# Nanobody replacements against coiled-coil domain-containing protein 22

The target is coiled-coil domain-containing protein 22 from Cellvibrionales, or possibly one domain of it.

Target sequence: MGKREAYIEKAQAKIDEQAAKIDGLKARLKGEVADKKIETHEQIDKLESKLKTAKGKLAEVADAAEDNWEKLAGKFDDLADDLGAAVKKFFR

Starting nanobody, numbered sequentially along the chain: QVQLVESGGGLVQAGGSLRLSCAASGFTISNSALYWYRQAPGKEREWVAAISASDGSKRYADSVKGRFTISRDNAKNTVYLQMNSLKPEDTAVYYCNVFDLSDSFRIKNYWGQGTQVTVSA

This is the structural model for those sequences.
């Protein structure tokens, strides 16, 4: 198993974890009292957009030259941290 | 079932040429990042060449630049490595490696079984 392959497996697991949390938020909104706010839907959409952006960066890591993928992995780490922080706000 | 099968390796004299093939089944290479690696006895696996999924750009390790050419044929679902001006230090097992990027939610990585290339002095 190569170094890049191992990184991508760990990064994919981080993404899967956040995706599951976002799915949980969506399910909680469906299960609450019928009074739903459009602002909450917009916030969920923003989380899904951040998730998509992080996934796109990970695809770039997989597609990168051997001497460049670690630099892109650093950019993915930043995006994953930003996503994690944004998701965490909904559990306070 | 996903499979990558390398072929075209063998014994060749220094200065000679070989063309390696890597046939893919179970997925389509058109939306994949494509790589060749090699591993000489007692050494770590090293990168040789790549084709980018996003723009089709080709990249090579310095040790093979100008001598090796990576290519693909999407209709045959096959990746190639044309190896010219072979040297004894090119002796290795050559591996095809693919990141399938067609599913935006899951990146999948596949390796072939490898094909032996031996370059005699």
């Amino acid at each position: 198993m190569g170094k890049r392959e191992a990184y991508i497996e760990k990064a994919q697991a981080k993404i899967d974890e956040q995706a599951a949390k976002i799915d949980g938020l969506k399910a909680r909104l469906k299960g609450e009292v019928a009074d739903k706010k459009i602002e909450t839907h917009e916030q969920i959409d923003k989380l899904e957009s951040k998730l998509k952006t992080a996934k796109g960066k990970l695809a770039e890591v997989a597609d990168a030259a051997e001497d460049n993928w670690e630099k892109l992995a650093g950019k993915f780490d930043d995006l994953a941290d930003d996503l994690g922080a944004a998701v965490k706000k909904f559990f306070r | 079932q996903v499979q990558l099968v390398e072929s075209g390796g063998g014994l060749v004299q220094a200065g000679g040429s070989l063309r390696l093939s890597c046939a893919a089944s179970g997925f389509t290479i058109s939306n994949s990042a494509l790589y060749w690696y090699r591993q000489a006895p007692g050494k770590e696996r090293e990168w040789v060449a790549a084709i980018s999924a996003s723009d089709g750009s080709k990249r090579y390790a310095d040790s093979v630049k100008g001598r090796f050419t990576i290519s693909r044929d999407n209709a045959k679902n096959t990746v190639y490595l044309q190896m010219n001006s072979l040297k004894p230090e090119d002796t290795a097992v050559y591996y095809c490696n693919v990141f399938d990027l067609s599913d935006s939610f899951r990146i999948k990585n596949y390796w072939g079984q490898g094909t032996q290339v031996t370059v005699s002095a």

Every structure and binding outcome below comes from prediction, and nothing was measured.

## Mutant 1: Phe99Pro + Leu101Phe + Ser104Arg

Predicted affinity decreased with Phe99Pro + Leu101Phe + Ser104Arg, all in CDR3. Neither this mutant nor the starting nanobody could be placed reliably on the target, so there were no contacts to compare. Proline restricts the backbone and the other replacements add bulk, but their effects could not be separated. The starting sequence remained the template, the design on which the next mutant was built.

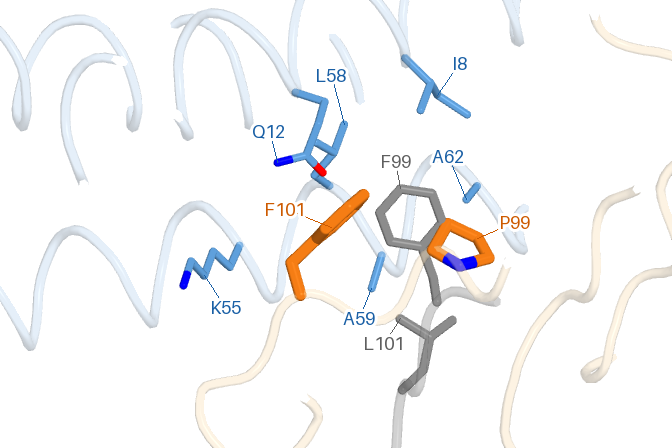
Leu101Phe and Phe99Pro near target Ile8, Leu58 and Ala62, with the old binder overlaid on the new pose, old side chains gray, new ones orange and target residues blue. Only one of the repeated predictions is pictured each time, with dashes for its possible hydrogen bonds; a bond that most other predictions lack is treated as absent in the text.

## Mutant 2: Ser54Ile

Ser54Ile, in CDR2, lowered predicted affinity. A small hydroxyl side chain became a branched hydrophobic one, which may suit an exposed turn poorly. With the binding mode still uncertain, that was only a guess, and Ser54 stayed.

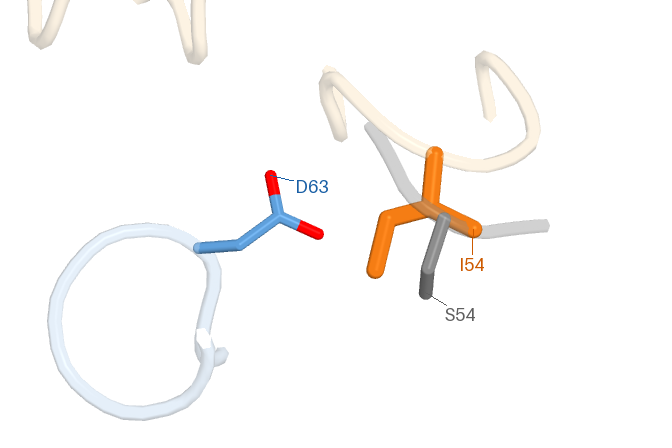
Ser54Ile beside target Asp63.

## Mutant 3: Ser52Tyr + Ser104Glu

With Ser52Tyr + Ser104Glu, predicted affinity fell. The pair put a large ring into CDR2 and a negative charge into CDR3. No dependable complex emerged to show which mattered, and both serines were retained.

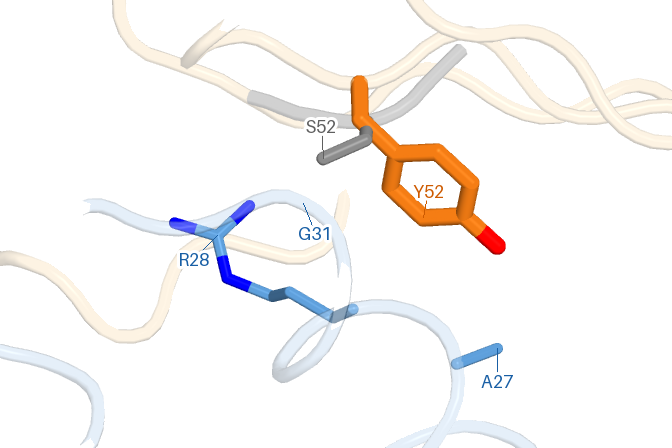
Ser52Tyr near target Ala27, Arg28 and Gly31, with the old binder overlaid on the new pose.

## Mutant 4: Ile51Arg + Leu101Tyr

Ile51Arg + Leu101Tyr brought a decrease in predicted affinity. Position 51, at the start of CDR2, usually points into a nanobody's core, where a charge would be costly. The docking remained too uncertain to test that idea or to judge the CDR3 tyrosine, and the template was unchanged.

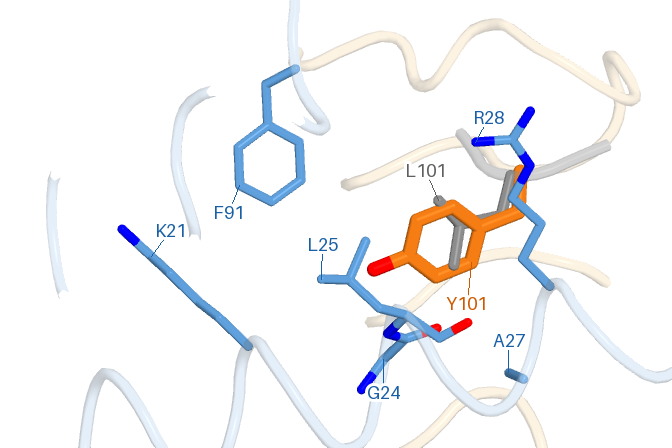
Leu101Tyr near target Lys21, Leu25, Arg28 and Phe91, with the old binder overlaid on the new pose.

## Mutant 5: Leu101Glu + Ser104Asp + Ile107Gln

For Leu101Glu + Ser104Asp + Ile107Gln, predicted affinity went down. CDR3 gave up two hydrophobic side chains and gained two acids, perhaps leaving it less to bury against the target. There was again no trustworthy interface to inspect, and the mutant was dropped.

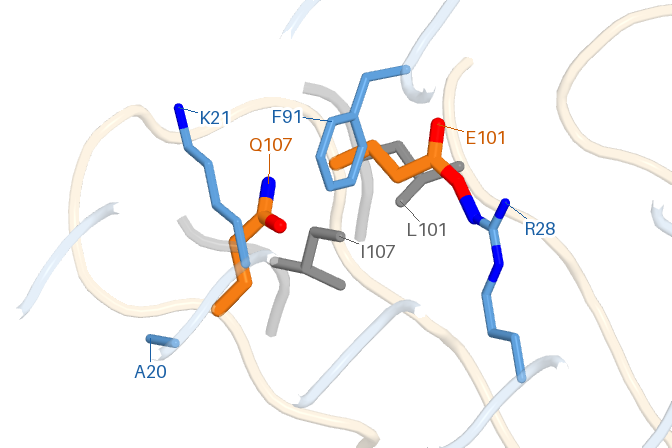
Ile107Gln and Leu101Glu near target Ala20, Lys21, Arg28 and Phe91, with the old binder overlaid on the new pose.

## Mutant 6: Phe99Tyr

Phe99Tyr increased predicted affinity. The nanobody now settled into a well-defined position, with this CDR3 ring resting against target Ile8 and Ala62. Tyrosine keeps an aromatic face for such nonpolar side chains and adds a polar tip, which may suit the edge of a hydrophobic patch. No hydrogen bond from the hydroxyl was identified, however, so the contacts did not fully explain its advantage over phenylalanine. This mutant became the template.

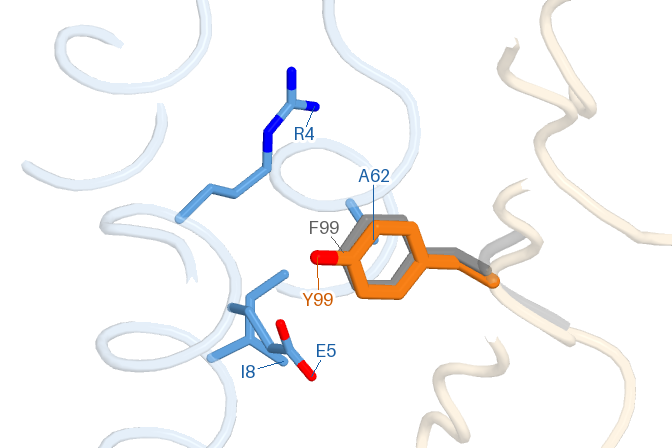
Phe99Tyr with target Arg4, Glu5, Ile8 and Ala62.

## Mutant 7: Tyr35His

Predicted affinity rose sharply with Tyr35His in CDR1. The tyrosine had hydrogen-bonded to target Arg4 and to the backbone of target Ala62 and Ala64. Histidine kept only the Ala62 bond, while the nanobody's framework residue Trp47 gained packing against target Ala65.

Losing hydrogen bonds was therefore no obstacle. A plausible reading is that the smaller ring let the end of the target helix, and the loop after it, sit more comfortably against the nanobody. His35 was carried forward along with Tyr99.

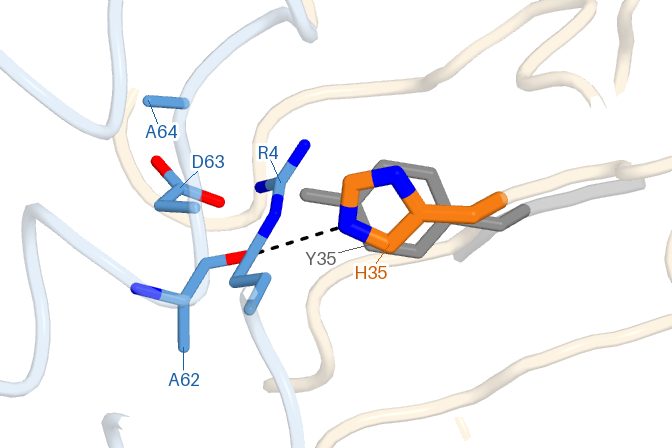
Tyr35His with target Arg4, Ala62, Asp63 and Ala64.

## Mutant 8: Tyr99Phe + Phe105Tyr + Ile107Leu

Tyr99Phe + Phe105Tyr + Ile107Leu caused a large decrease in predicted affinity. In the template's CDR3, Tyr99 lay against target Arg4, Ile8 and Ala62, and Ile107 against target Ile8 and Leu58. The backbone at nanobody positions 105 and 107 hydrogen-bonded to target Gln12.

Although each replacement looked conservative, the mutant had no reliable binding mode. Removing the Tyr99 hydroxyl was a natural suspect, since it reversed mutant 6, but the added hydroxyl at 105 or the altered branching at 107 could also have contributed. None was kept.

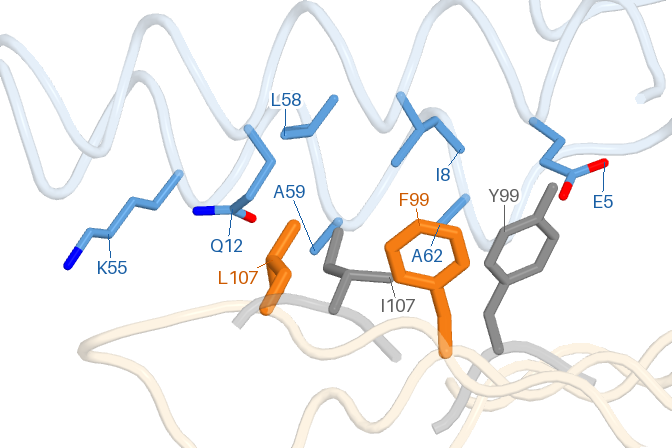
Ile107Leu and Tyr99Phe near target Ile8, Gln12, Leu58 and Ala62.

## Mutant 9: His35Tyr + Ser54Gly

Under His35Tyr + Ser54Gly, predicted affinity dropped steeply. His35 had bonded to the backbone of target Ala62, and the nanobody's Ser54 to target Asp63 through both backbone and side chain. The mutant could no longer be docked with any certainty.

Reversing mutant 7 probably accounted for part of the loss. Yet mutant 6 had held a defined position with Tyr35 and differed from this one only at 54, so glycine seemed to matter too, perhaps by loosening the CDR2 turn. The template stood.

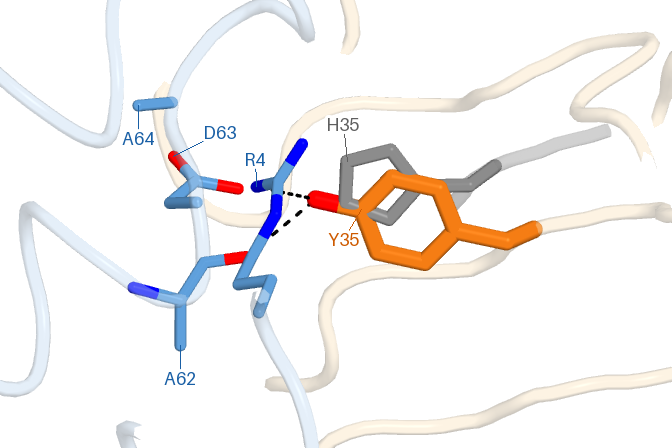
His35Tyr with target Arg4, Ala62, Asp63 and Ala64.

## Mutant 10: Leu101Arg

Leu101Arg reduced predicted affinity. The CDR3 leucine had packed against target Ala59, and arginine preserved that contact while adding a salt bridge to target Asp63. The contacts alone would have suggested a gain. Possibly the bridge did not repay the cost of desolvating and ordering a long charged side chain, especially as CDR2 already engaged that aspartate. Leu101 stayed.

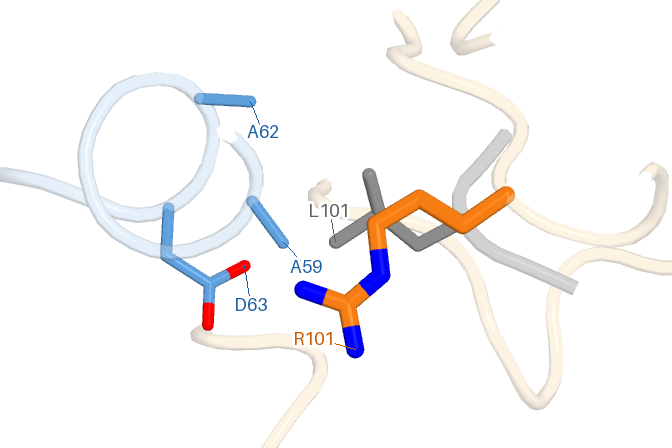
Leu101Arg with target Ala59, Ala62 and Asp63.

## Mutant 11: Ser54Ala + Phe105Ser

Ser54Ala + Phe105Ser raised predicted affinity. In CDR2, Ala54 lost the serine's side-chain hydrogen bond to target Asp63 but kept the backbone one. In CDR3, Ser105 made the same backbone bond to target Gln12 as the phenylalanine, whose ring had shown no packing.

Both positions could evidently work through their main chain. Alanine may have steadied the turn, or serine may have removed an idle hydrophobic group, but neither was tested alone and no new contact explained the gain. The pair entered the template.

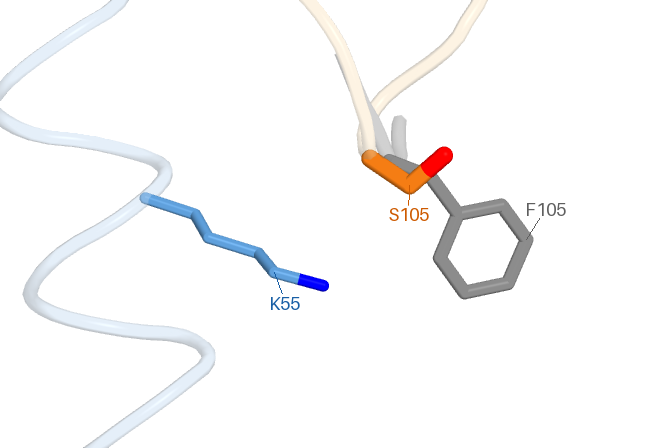
Phe105Ser near target Lys55.

## Mutant 12: His35Tyr + Ser105Met + Ile107Met

A large fall in predicted affinity followed His35Tyr + Ser105Met + Ile107Met. The template had used His35 to bond to the backbone of target Ala62, Ile107 to cover target Ile8, Leu58 and Ala62, and the main chain at 105 and 107 to hold target Gln12. The mutant had no convincing placement.

This agreed with the earlier preference for histidine at 35, although flexible methionines might also have unsettled CDR3. All three replacements were discarded.

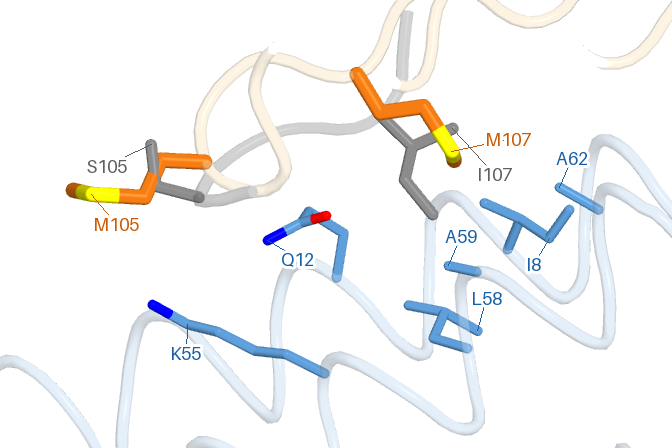
Ile107Met and Ser105Met near target Ile8, Gln12, Lys55 and Leu58, with the mutant overlaid on the template's pose.

## Mutant 13: Ser104Gln

Predicted affinity was essentially unchanged by Ser104Gln. Serine and glutamine alike only grazed target Lys55, suggesting that this CDR3 position faced mostly solvent, where either neutral polar side chain would be comfortable. The template kept Ser104.

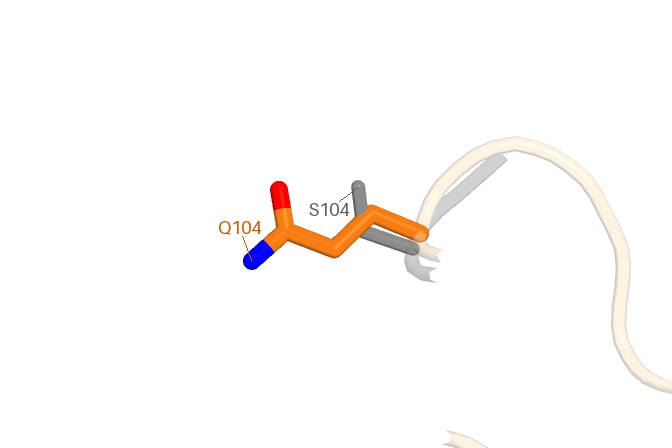
Ser104Gln, with no target residue near enough to be drawn.

## Mutant 14: Leu101Met + Ser104Tyr

Leu101Met + Ser104Tyr decreased predicted affinity. Methionine lay against target Ala59 just as leucine had, and tyrosine, like serine, made only glancing contact with target Lys55. The contacts offered no explanation. A more flexible chain at 101 or a largely unburied ring at 104 could have carried a cost, and neither was adopted.

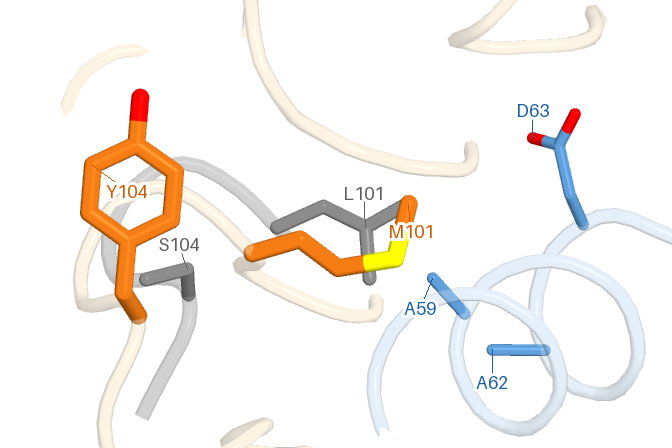
Leu101Met and Ser104Tyr, shown with target Ala59, Ala62 and Asp63.

## Mutant 15: Arg59His

Arg59His left predicted affinity about level. Both CDR2 side chains rested against Ala65 in the target's loop. An alanine offers no charged partner, so this contact probably needed only some surface, which either residue could supply. Arg59 remained.

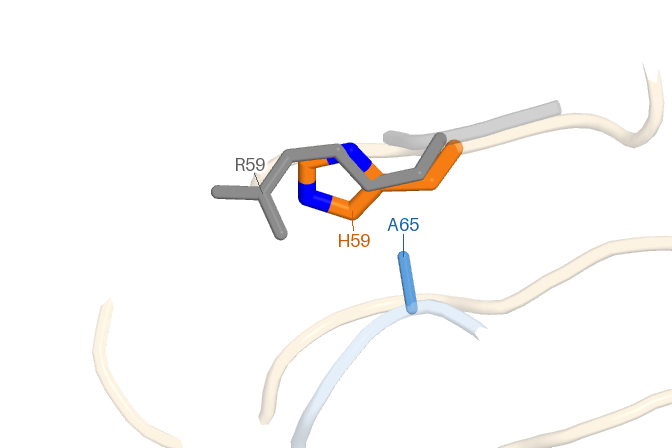
Arg59His beside target Ala65.

## Mutant 16: Ser105Phe + Ile107Val

Predicted affinity declined with Ser105Phe + Ile107Val. Both CDR3 positions kept their backbone bonds to target Gln12. Unlike in the earlier designs, Phe105 now packed against target Leu51 and Lys52, and the backbone of nanobody Leu101 and Asp103 gained hydrogen bonds to target Lys55.

Against that, Val107 touched only target Leu58, where isoleucine had also reached Ile8 and Ala62, and the nanobody's Tyr99 lost contact with target Arg4. The thinner packing around 107 may have outweighed the gains. The template did not change.

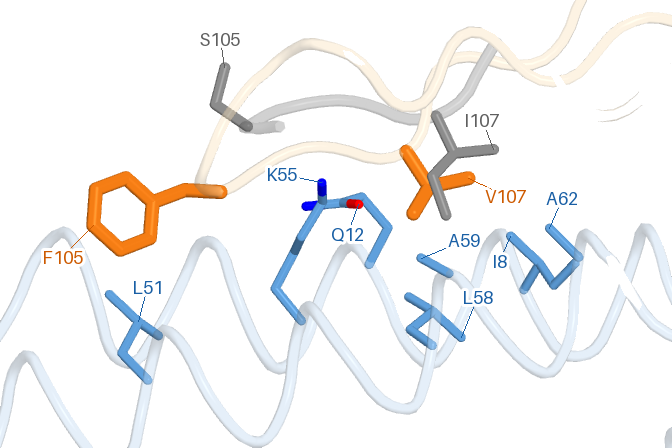
Ile107Val and Ser105Phe with target Ile8, Gln12, Leu51, Lys55 and Leu58.

## Mutant 17: Ser104Gln + Ser105Phe + Ile107Val

With Ser104Gln + Ser105Phe + Ile107Val, predicted affinity increased. As in mutant 16, Phe105 packed against target Leu51 and Lys52, the backbone of Leu101 and Asp103 bonded to target Lys55, and the bonds to target Gln12 survived. Here, though, Val107 fitted against target Ile8, Leu58 and Ala59. The nanobody lost packing between Tyr99 and target Arg4, and between Asn109 and target Glu5.

The only sequence difference from mutant 16 was Gln104, which had been neutral alone and here merely brushed target Lys52 and Lys55. Its effect was probably indirect, perhaps favoring a loop shape that seated the valine better. All three replacements went into the template.

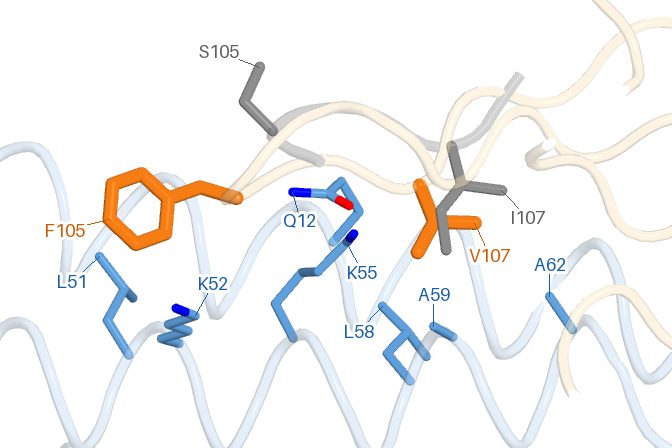
Ile107Val and Ser105Phe with target Gln12, Leu51, Lys52, Leu58 and Ala59.

## Mutant 18: Asn109Asp

Asn109Asp sharply decreased predicted affinity. The CDR3 asparagine had hydrogen-bonded to target Glu5, and with aspartate the complex was no longer predicted reliably. The two side chains are nearly the same size, so the likely cause was chemical: an amide that could donate a hydrogen bond became a carboxylate facing another negative charge. Asn109 was retained.

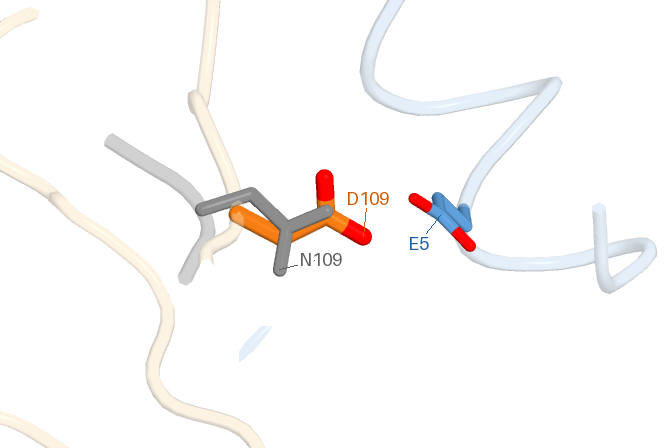
Asn109Asp beside target Glu5, with the mutant overlaid on the template's pose.

## The resulting design

Mutant 17 was the best overall, with a confidently modelled interface and much higher predicted affinity than the start. It carried Tyr35His + Ser54Ala + Phe99Tyr + Ser104Gln + Ile107Val, with position 105 back at its original phenylalanine.

Final sequence: QVQLVESGGGLVQAGGSLRLSCAASGFTISNSALHWYRQAPGKEREWVAAISAADGSKRYADSVKGRFTISRDNAKNTVYLQMNSLKPEDTAVYYCNVYDLSDQFRVKNYWGQGTQVTVSA

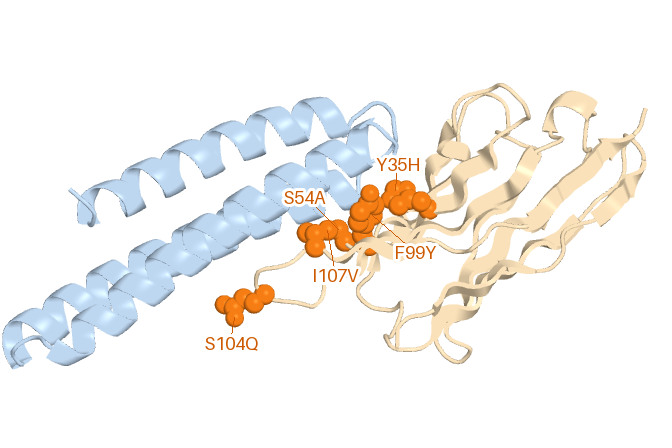
The whole final complex, with the target pale blue, the nanobody pale orange and side chains that differ from the start as orange spheres.

## What the predictions favor for this target

The predictions favored covering the target's hydrophobic patch of Ile8, Leu58, Ala59 and Ala62 with CDR3: tyrosine at 99, leucine at 101 and a β-branched residue at 107. Valine at 107 paid off together with Gln104 and Phe105, whose ring reached target Leu51 and Lys52. The loop's backbone bonded to target Gln12 and Lys55, so its shape probably mattered as well.

At the end of the target helix, the models preferred histidine at nanobody position 35, bonding to the Ala62 backbone, with Trp47 against target Ala65 and Glu66. Small residues at nanobody positions 52 to 54 held target Asp63, while position 59 accepted arginine or histidine. The other acidic target residues also had partners, Glu5 taking hydrogen bonds from nanobody Asn109 and Trp111, and Asp16 forming a salt bridge with nanobody Arg106, although 106 and 111 were never varied.

The predictions argued against an acid at 109, tyrosine at 35, arginine at 101 and, less directly, glycine at 54. Extra hydrogen bonds or salt bridges did not guarantee higher predicted affinity, and CDR3 replacements were best judged in combination.